# Nanobody mutations at the surface of holo-[acyl-carrier-protein] synthase

The target is holo-[acyl-carrier-protein] synthase from Sutterellaceae.

Target sequence: MIRGIGCDVVEVSRVADVLGKHGERFVERLLTENERPLYRKRKALGDSHALAFVASRWAVKEAVSKALGTGIAEDVTFQSMEVMHNAKGAPLMLFKDPLKERLMQEGLFVHVSITDEKSVVAAFAVAEQRS

Starting nanobody, numbered sequentially along the chain: QVQLVESGGGLVQAGGTLKLSCAASGSSISSLNMAWYRQAPGKQRELVASISSYGTTKYADSVKGRFTISKDNAENTLYLRMNSLKPEDTAVYYCKAKDPRSPVSEPYWGQGTQVTVSS

Predicted complex (target, then binder):
């Protein structure tokens, strides 16, 4: 049963502006410790890769927060959500406690899709209740 | 910059009703997460009620069923309707706002309004 859906769009230029004003503080607050090495790899490829990576994580975390029904609030924070990849390279949403435990107890699973164009990133999320 | 001004506090008998207001300026509250906190003398500030930018509400156990949080986007004002007031509800009540869309946003706080419930 679908419990909620969310989407979000982030312009790459908006990311550039925020990084210009806040620098590393923005990245530290947006990304988990496990996501930061992935960001550093993209930054090593060039600024455009770094901006796209940040935009994608910002967009997907916003979309997931909407699908969960609260936005970024309570136990749904930028640090309680983590985007990694499964063995096949597809995006995998991971959650940290206490959010992780709550979603498990509610039987909620979150599916995401991320797409990008030169200047924007769009993310979609579906919160599915199983059982 | 968001500025928050609370009003509507005062002295009320136990069992009475008050409606607190928090007028916001500098930004629309429709996109903000907002909350009421309270602090009694000698105690830590505690959450009373919250309302997300998506309209999701949460209440402290001690006020459930008695207090109602709401937003009026047209008046750019947050409300707390407090029914069945008890002496233990006596505190300074603070309005809080935060932009949830930016990981670098800092919360905004009002100056507080005193609520005193006599027995």
């Amino acid at each position: 049963m679908i419990r909620g859906i969310g989407c979000d769009v982030v312009e790459v230029s908006r990311v550039a502006d925020v990084l210009g004003k806040h620098g590393e503080r923005f990245v530290e607050r947006l990304l988990t410790e496990n996501e930061r090495p992935l960001y550093r790899k993209r930054k090593a490829l060039g600024d455009s890769h770094a901006l796209a990576f940040v935009a994608s994580r910002w967009a997907v975390k916003e979309a997931v927060s909407k699908a969960l029904g609260t936005g970024i609030a309570e136990d749904v924070t930028f640090q309680s959500m983590e985007v990694m990849h499964n063995a096949k390279g597809a995006p995998l949403m991971l959650f940290k406690d206490p959010l992780k435990e709550r979603l498990m107890q509610e039987g909620l699973f979150v599916h995401v899709s991320i797409t990008d164009e030169k200047s924007v990133v769009a993310a979609f999320a579906v919160a599915e209740q199983r059982s | 910059q968001v500025q928050l001004v609370e009003s509507g506090g005062g002295l009320v008998q136990a069992g009475g009703t008050l409606k607190l207001s928090c007028a916001a300026s500098g930004s629309s509250i429709s996109s903000l997460n907002m909350a009421w906190y309270r602090q009694a003398p000698g105690k830590q500030r505690e959450l009373v009620a919250s309302i997300s930018s998506y309209g999701t509400t949460k209440y402290a156990d001690s006020v459930k069923g008695r207090f109602t949080i709401s937003k009026d986007n047209a008046e750019n004002t947050l409300y707390l309707r407090m029914n069945s007031l008890k002496p233990e509800d006596t505190a300074v009540y603070y309005c809080k706002a935060k932009d949830p869309r930016s990981p670098v946003s800092e919360p905004y706080w009002g100056q507080g309004t005193q609520v005193t419930v006599s027995s």

All structures and binding outcomes here are computed predictions, with no measurements behind them.

## The CDR3 loop and its neighbours

Does p.Pro100Ala + p.Arg101Gly + p.Ser102Leu impair binding to the target? No, it improves predicted binding. The starting nanobody has no reliable placement, whereas this mutant's CDR3 settles against the target. Ala100 rests on target Ile72, Gly101 makes a backbone hydrogen bond to Trp58, and Leu102 lies against Val18 and Trp58. A more flexible loop bearing a hydrophobic side chain plausibly suits this nonpolar patch, though the three contributions cannot be separated. The mutant becomes the incumbent, the running best.

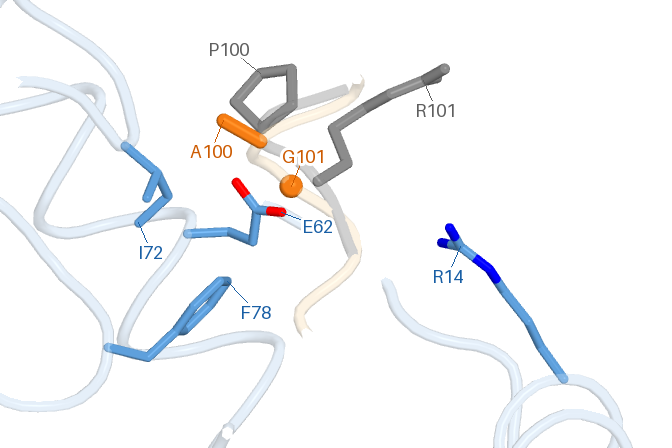
Binder mutations p.Arg101Gly + p.Pro100Ala near target Arg14, Glu62, Ile72 and Phe78, with old side chains gray, new ones orange and target residues blue. Each close-up shows one of several predicted models, with close polar atoms joined by dashes; the text goes by what most predictions agree on, which may be fewer bonds.

Before p.Tyr54Glu + p.Gly101Tyr goes on an order sheet, does it hurt binding? Yes, predicted binding suffers badly. In the incumbent, CDR2's Tyr54 lies across target Lys66, Gly69, Thr70 and Gly71, while Gly101 bonds to Trp58. The mutant cannot be placed reliably. Glutamate may cover that surface poorly, or a ring may crowd position 101. Neither mutation is kept.

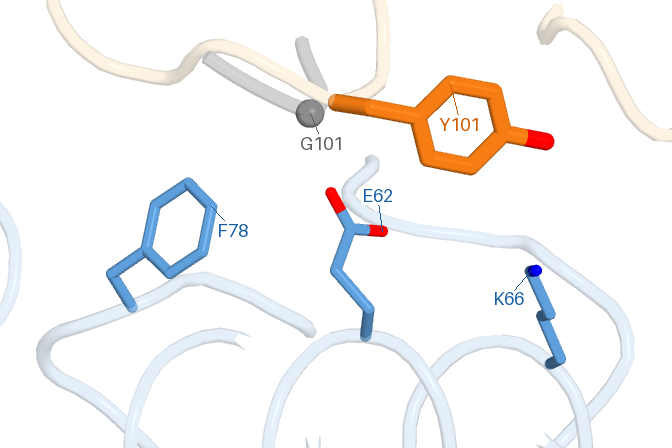
Binder p.Gly101Tyr, laid onto the incumbent's pose, near target Glu62, Lys66 and Phe78.

Can you say whether p.Ala100Val + p.Leu102Ile raises binding? It doesn't; it lowers predicted binding, and the incumbent stays. The contacts of Ala100 with target Ile72, and of Leu102 with Val18 and Trp58, give way to an uncertain pose. Both replacements remain hydrophobic but branch next to the backbone, which suggests that shape matters at one or both sites.

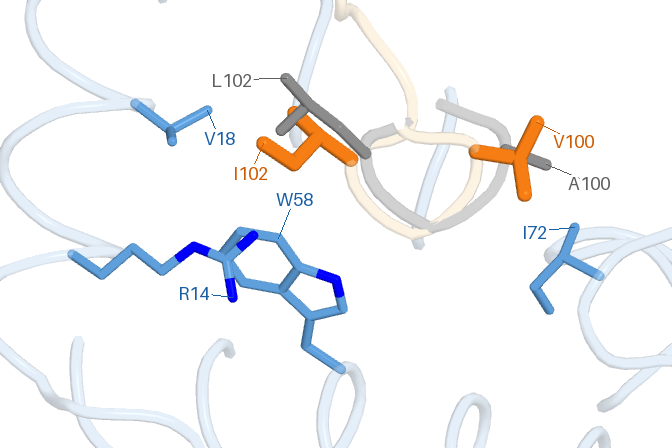
Binder p.Leu102Ile + p.Ala100Val near target Arg14, Val18, Trp58 and Ile72.

Does p.Asn33Arg + p.Tyr54Gln + p.Ala100Tyr impair binding? Yes, predicted binding is severely impaired, so the mutant is dropped. CDR1's Asn33 ordinarily hydrogen-bonds to the backbone of target Ile72, the residue Ala100 also touches. Enlarging both could crowd that spot, while glutamine removes the ring covering Lys66 and Gly69 through Gly71. No dependable pose remains to show which matters most.

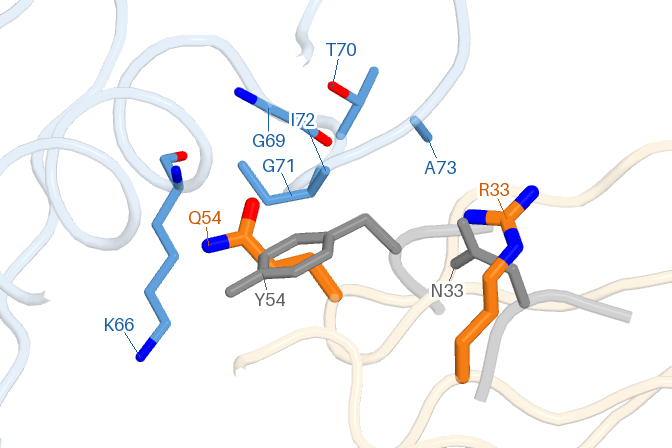
Binder p.Tyr54Gln + p.Asn33Arg near target Lys66, Gly69, Thr70, Gly71, Ile72 and Ala73.

Would p.Asn33Ile + p.Val104Ser hurt binding? Yes, predicted binding suffers greatly, and the model finds no convincing placement. Isoleucine's side chain cannot reproduce Asn33's hydrogen bond to target Ile72. Serine offers less nonpolar surface than Val104, which sits against target His22 and Phe26. Either loss could be responsible, and the incumbent stands.

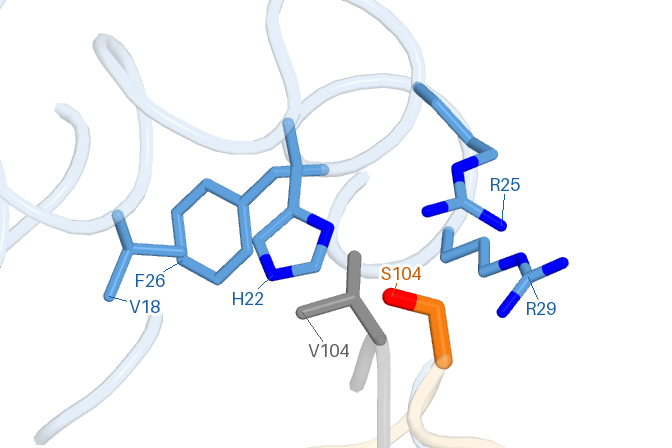
Binder p.Val104Ser, laid onto the incumbent's pose, near target Val18, His22, Arg25, Phe26 and Arg29.

## Position 54 and the helical face

Can you say whether p.Tyr54Leu raises binding? It does, by a large predicted margin, and this mutant becomes the incumbent. Leucine touches the same target residues as tyrosine: Lys66, Gly69, Thr70 and Gly71. The list of partners therefore does not explain the gain. A compact aliphatic side chain may simply fit this glycine-rich loop more closely.

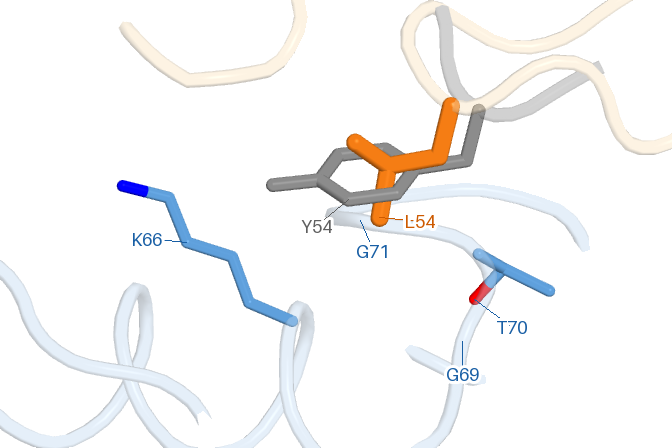
Binder p.Tyr54Leu beside target Lys66, Gly69, Thr70 and Gly71.

Does p.Leu54Ala + p.Val104Lys impair binding? Yes, modelled binding falls sharply, and the pose becomes unreliable. Alanine probably cannot span the surface that Leu54 covers around target Thr70. Lysine puts a charge where Val104 meets His22 and Phe26, on a helix already carrying Arg25 and Arg29. Both explanations are plausible, and neither mutation carries forward.

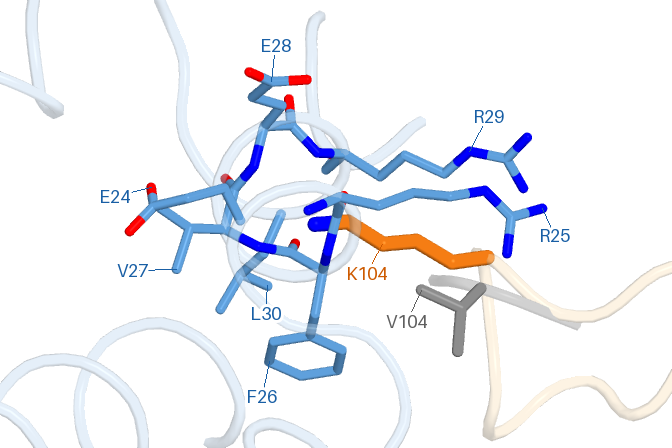
Binder p.Val104Lys, laid onto the incumbent's pose, near target residues Glu24 through Leu30.

Before ordering p.Leu54Thr + p.Leu102Ile + p.Pro103Leu, should we expect it to hurt binding? Yes, the predicted loss is large, and the incumbent stays. Pro103 nestles among target Phe26, Arg29, Leu30, Trp58 and Phe78, and replacing it may alter both that fit and the loop's shape. Leu54's contacts around Thr70 and Leu102's with Val18 and Trp58 are disturbed too. With no settled pose, the cause remains open.

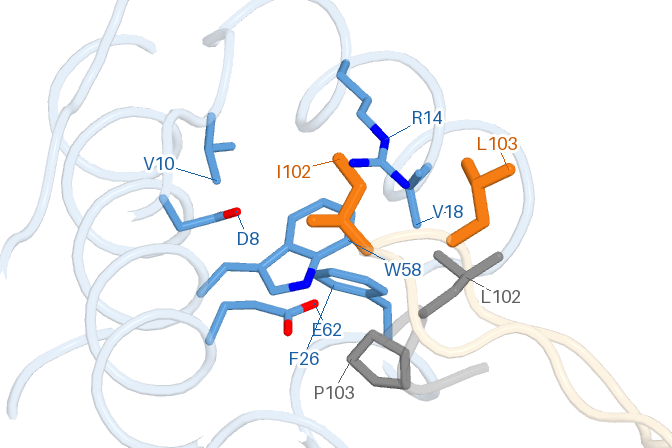
Binder p.Pro103Leu + p.Leu102Ile, laid onto the incumbent's pose, near target residues including Val18, Phe26 and Trp58.

## The target loop from Gly69 to Glu74, and CDR3

Can you say whether p.Ser50Arg raises binding? It doesn't; predicted binding is about flat, so the mutation is not adopted here. Ser50 in CDR2 has no persistent target partner, while arginine reaches Glu74 and forms a salt bridge. The cost of shedding water and restraining a long side chain may offset that attraction.

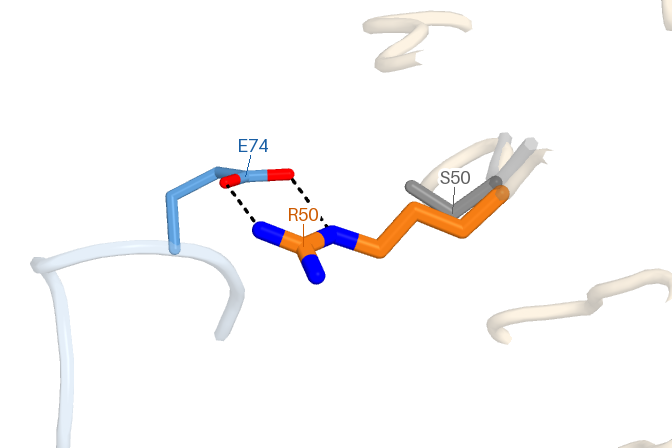
Binder p.Ser50Arg beside target Glu74.

Does p.Leu54Phe impair binding? Yes, predicted binding is heavily impaired, and leucine stays. Its contacts with target Lys66 and Gly69 through Gly71 give way to an uncertain placement, so hydrophobicity alone seems insufficient. A rigid ring may fit less well. However, tyrosine supported a pose here, and the contacts do not explain why phenylalanine cannot.

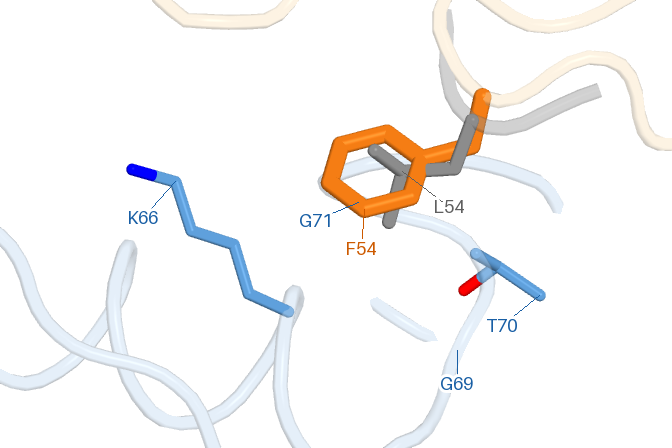
Binder p.Leu54Phe beside target Lys66, Gly69, Thr70 and Gly71.

Would p.Gly101Ser hurt binding? Yes, predicted binding suffers severely, and glycine is retained. Serine could in principle make the same backbone hydrogen bond to target Trp58, yet the mutant has no trustworthy pose. This single mutation suggests that the position needs either glycine's unusual backbone angles or its lack of a side chain.

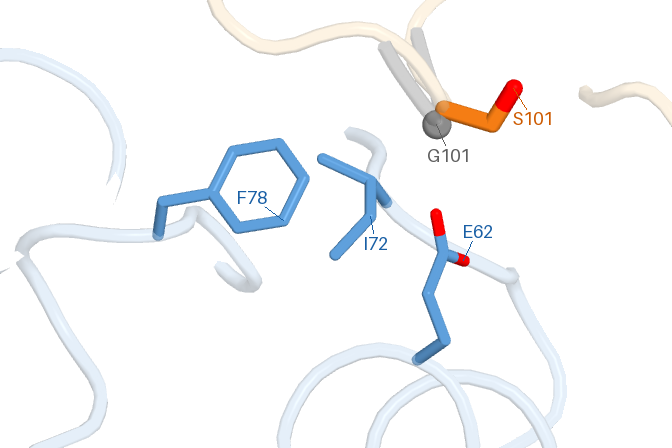
Binder p.Gly101Ser near target Glu62, Ile72 and Phe78.

Can you say whether p.Ser50Arg + p.Ser52Thr raises binding? It does, with a large predicted gain, making this the new incumbent. Arg50 again pairs with target Glu74. Thr52 preserves serine's hydrogen bond to the Thr70 backbone and adds packing against that residue, presumably through its extra methyl group. Since p.Ser50Arg alone is neutral, threonine makes the difference in this background, although it is untested without arginine.

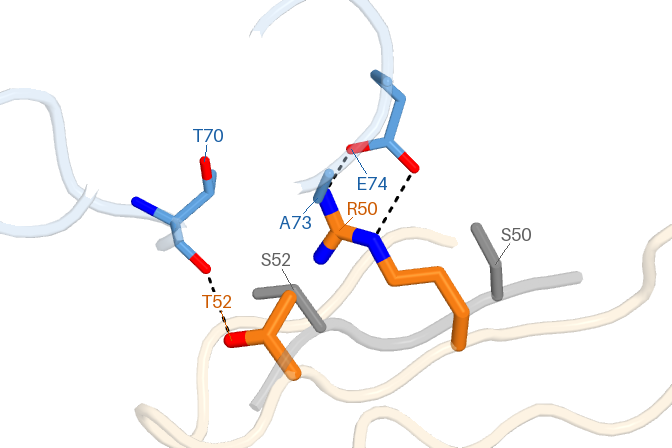
Binder p.Ser52Thr + p.Ser50Arg near target Thr70, Ala73 and Glu74.

Does p.Gly55Asp + p.Ser105Ala impair binding? No, predicted binding is left essentially intact. Position 55 in CDR2 has no lasting target contact with either residue. Position 105 in CDR3 goes from none to grazing target Arg29. Both appear peripheral, and with nothing gained, the incumbent remains.

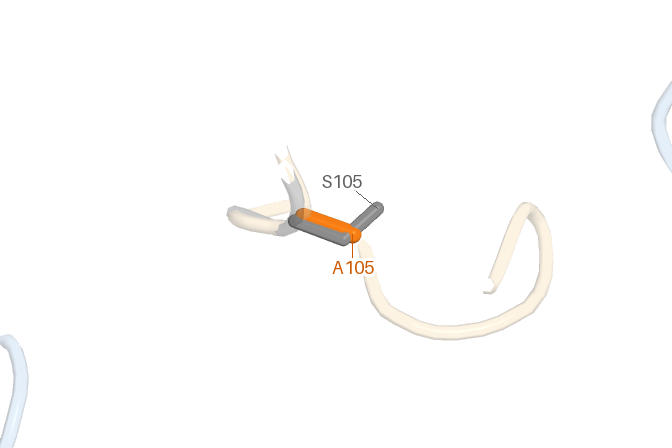
Binder p.Ser105Ala, with no target residue close enough to be drawn.

Before p.Arg50Met is ordered, should we expect it to hurt binding? Yes, predicted binding suffers, and arginine stays. Methionine is long but uncharged, and merely brushes target Glu74 where arginine forms a salt bridge. With Thr52 present, the charge pair appears to contribute, despite arginine's earlier neutral result against serine.

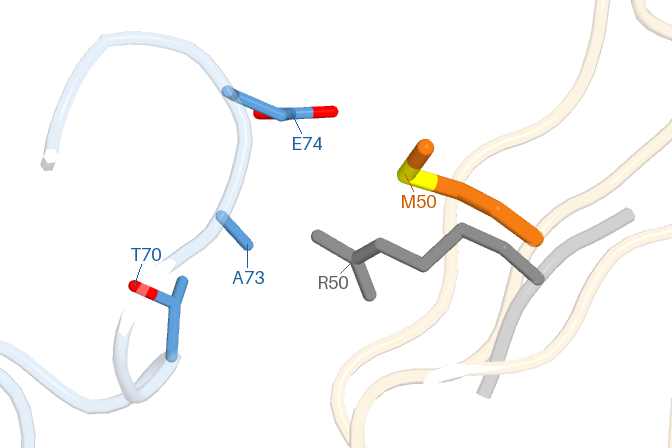
Binder p.Arg50Met near target Thr70, Ala73 and Glu74.

Can you say whether p.Arg50Ser + p.Ala100Pro + p.Gly101Arg raises binding? It doesn't; it lowers predicted binding drastically and is set aside. These three returns to the starting sequence leave no credible pose. They remove the salt bridge to target Glu74 and change the residues meeting Ile72 and Trp58. Given the serine result at 101, losing glycine might be enough by itself.

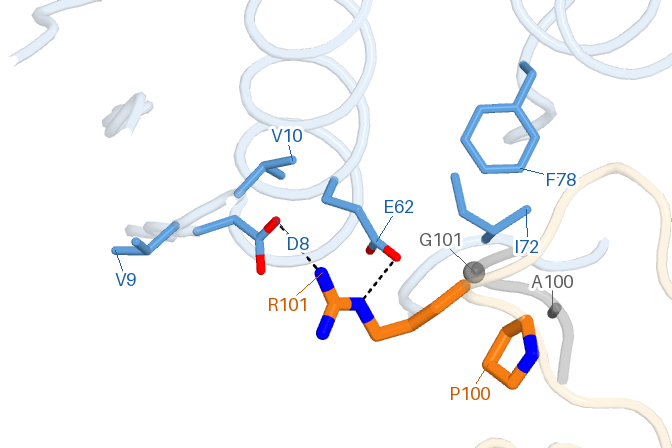
Binder p.Gly101Arg + p.Ala100Pro near target residues including Glu62, Ile72 and Phe78.

Does p.Leu54Tyr + p.Gly101Arg + p.Glu106Asp impair binding? Yes, predicted binding is greatly impaired, the placement is uncertain, and the incumbent holds. Leu54, now resting on target Lys66 and Thr70, reverts to a less favored residue, and the glycine bonded to Trp58 is lost. CDR3's Glu106 forms salt bridges with target Arg25 and Arg29, which the shorter aspartate might struggle to reach. Its own effect is not isolated.

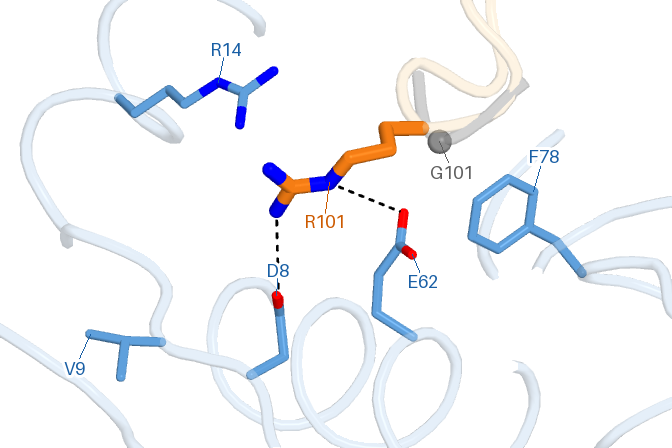
Binder p.Gly101Arg near target Asp8, Val9, Arg14, Glu62 and Phe78.

## The whole interface

The best design carries p.Ser50Arg + p.Ser52Thr + p.Tyr54Leu + p.Pro100Ala + p.Arg101Gly + p.Ser102Leu. It has a confidently modelled interface and is predicted to bind far better than the starting nanobody.

Final sequence: QVQLVESGGGLVQAGGTLKLSCAASGSSISSLNMAWYRQAPGKQRELVARITSLGTTKYADSVKGRFTISKDNAENTLYLRMNSLKPEDTAVYYCKAKDAGLPVSEPYWGQGTQVTVSS

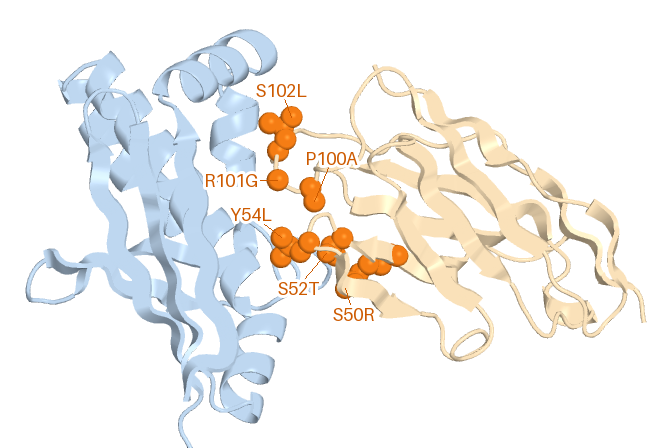
The final complex, with the target pale blue, the binder pale orange and side chains that differ from the start as orange spheres.

On the target's helical face, the predictions favor a compact, largely nonpolar CDR3. Binder Gly101 bonds to Trp58, Leu102 covers Val18, Phe26 and Trp58, and Pro103 fits among Phe26, Arg29, Leu30, Trp58 and Phe78. Val104 meets His22, Arg25 and Phe26, while acidic Glu106 pairs with Arg25 and Arg29.

Along the target loop, they favor a small Ala100 against Ile72, with Asn33 hydrogen-bonding to that residue's backbone. CDR2 supplies a positive Arg50 for Glu74, Thr52 for both bonding and packing at Thr70, and aliphatic Leu54 against Lys66 and Thr70.

The clearest things to avoid are a side chain at 101, an aromatic ring in place of Leu54, and an uncharged replacement for Arg50 once Thr52 is present. Larger residues at 100, isoleucine at 102, polar residues at 104 and replacements at 33, 103 or 106 also look unfavorable, though that evidence comes only from combined mutations.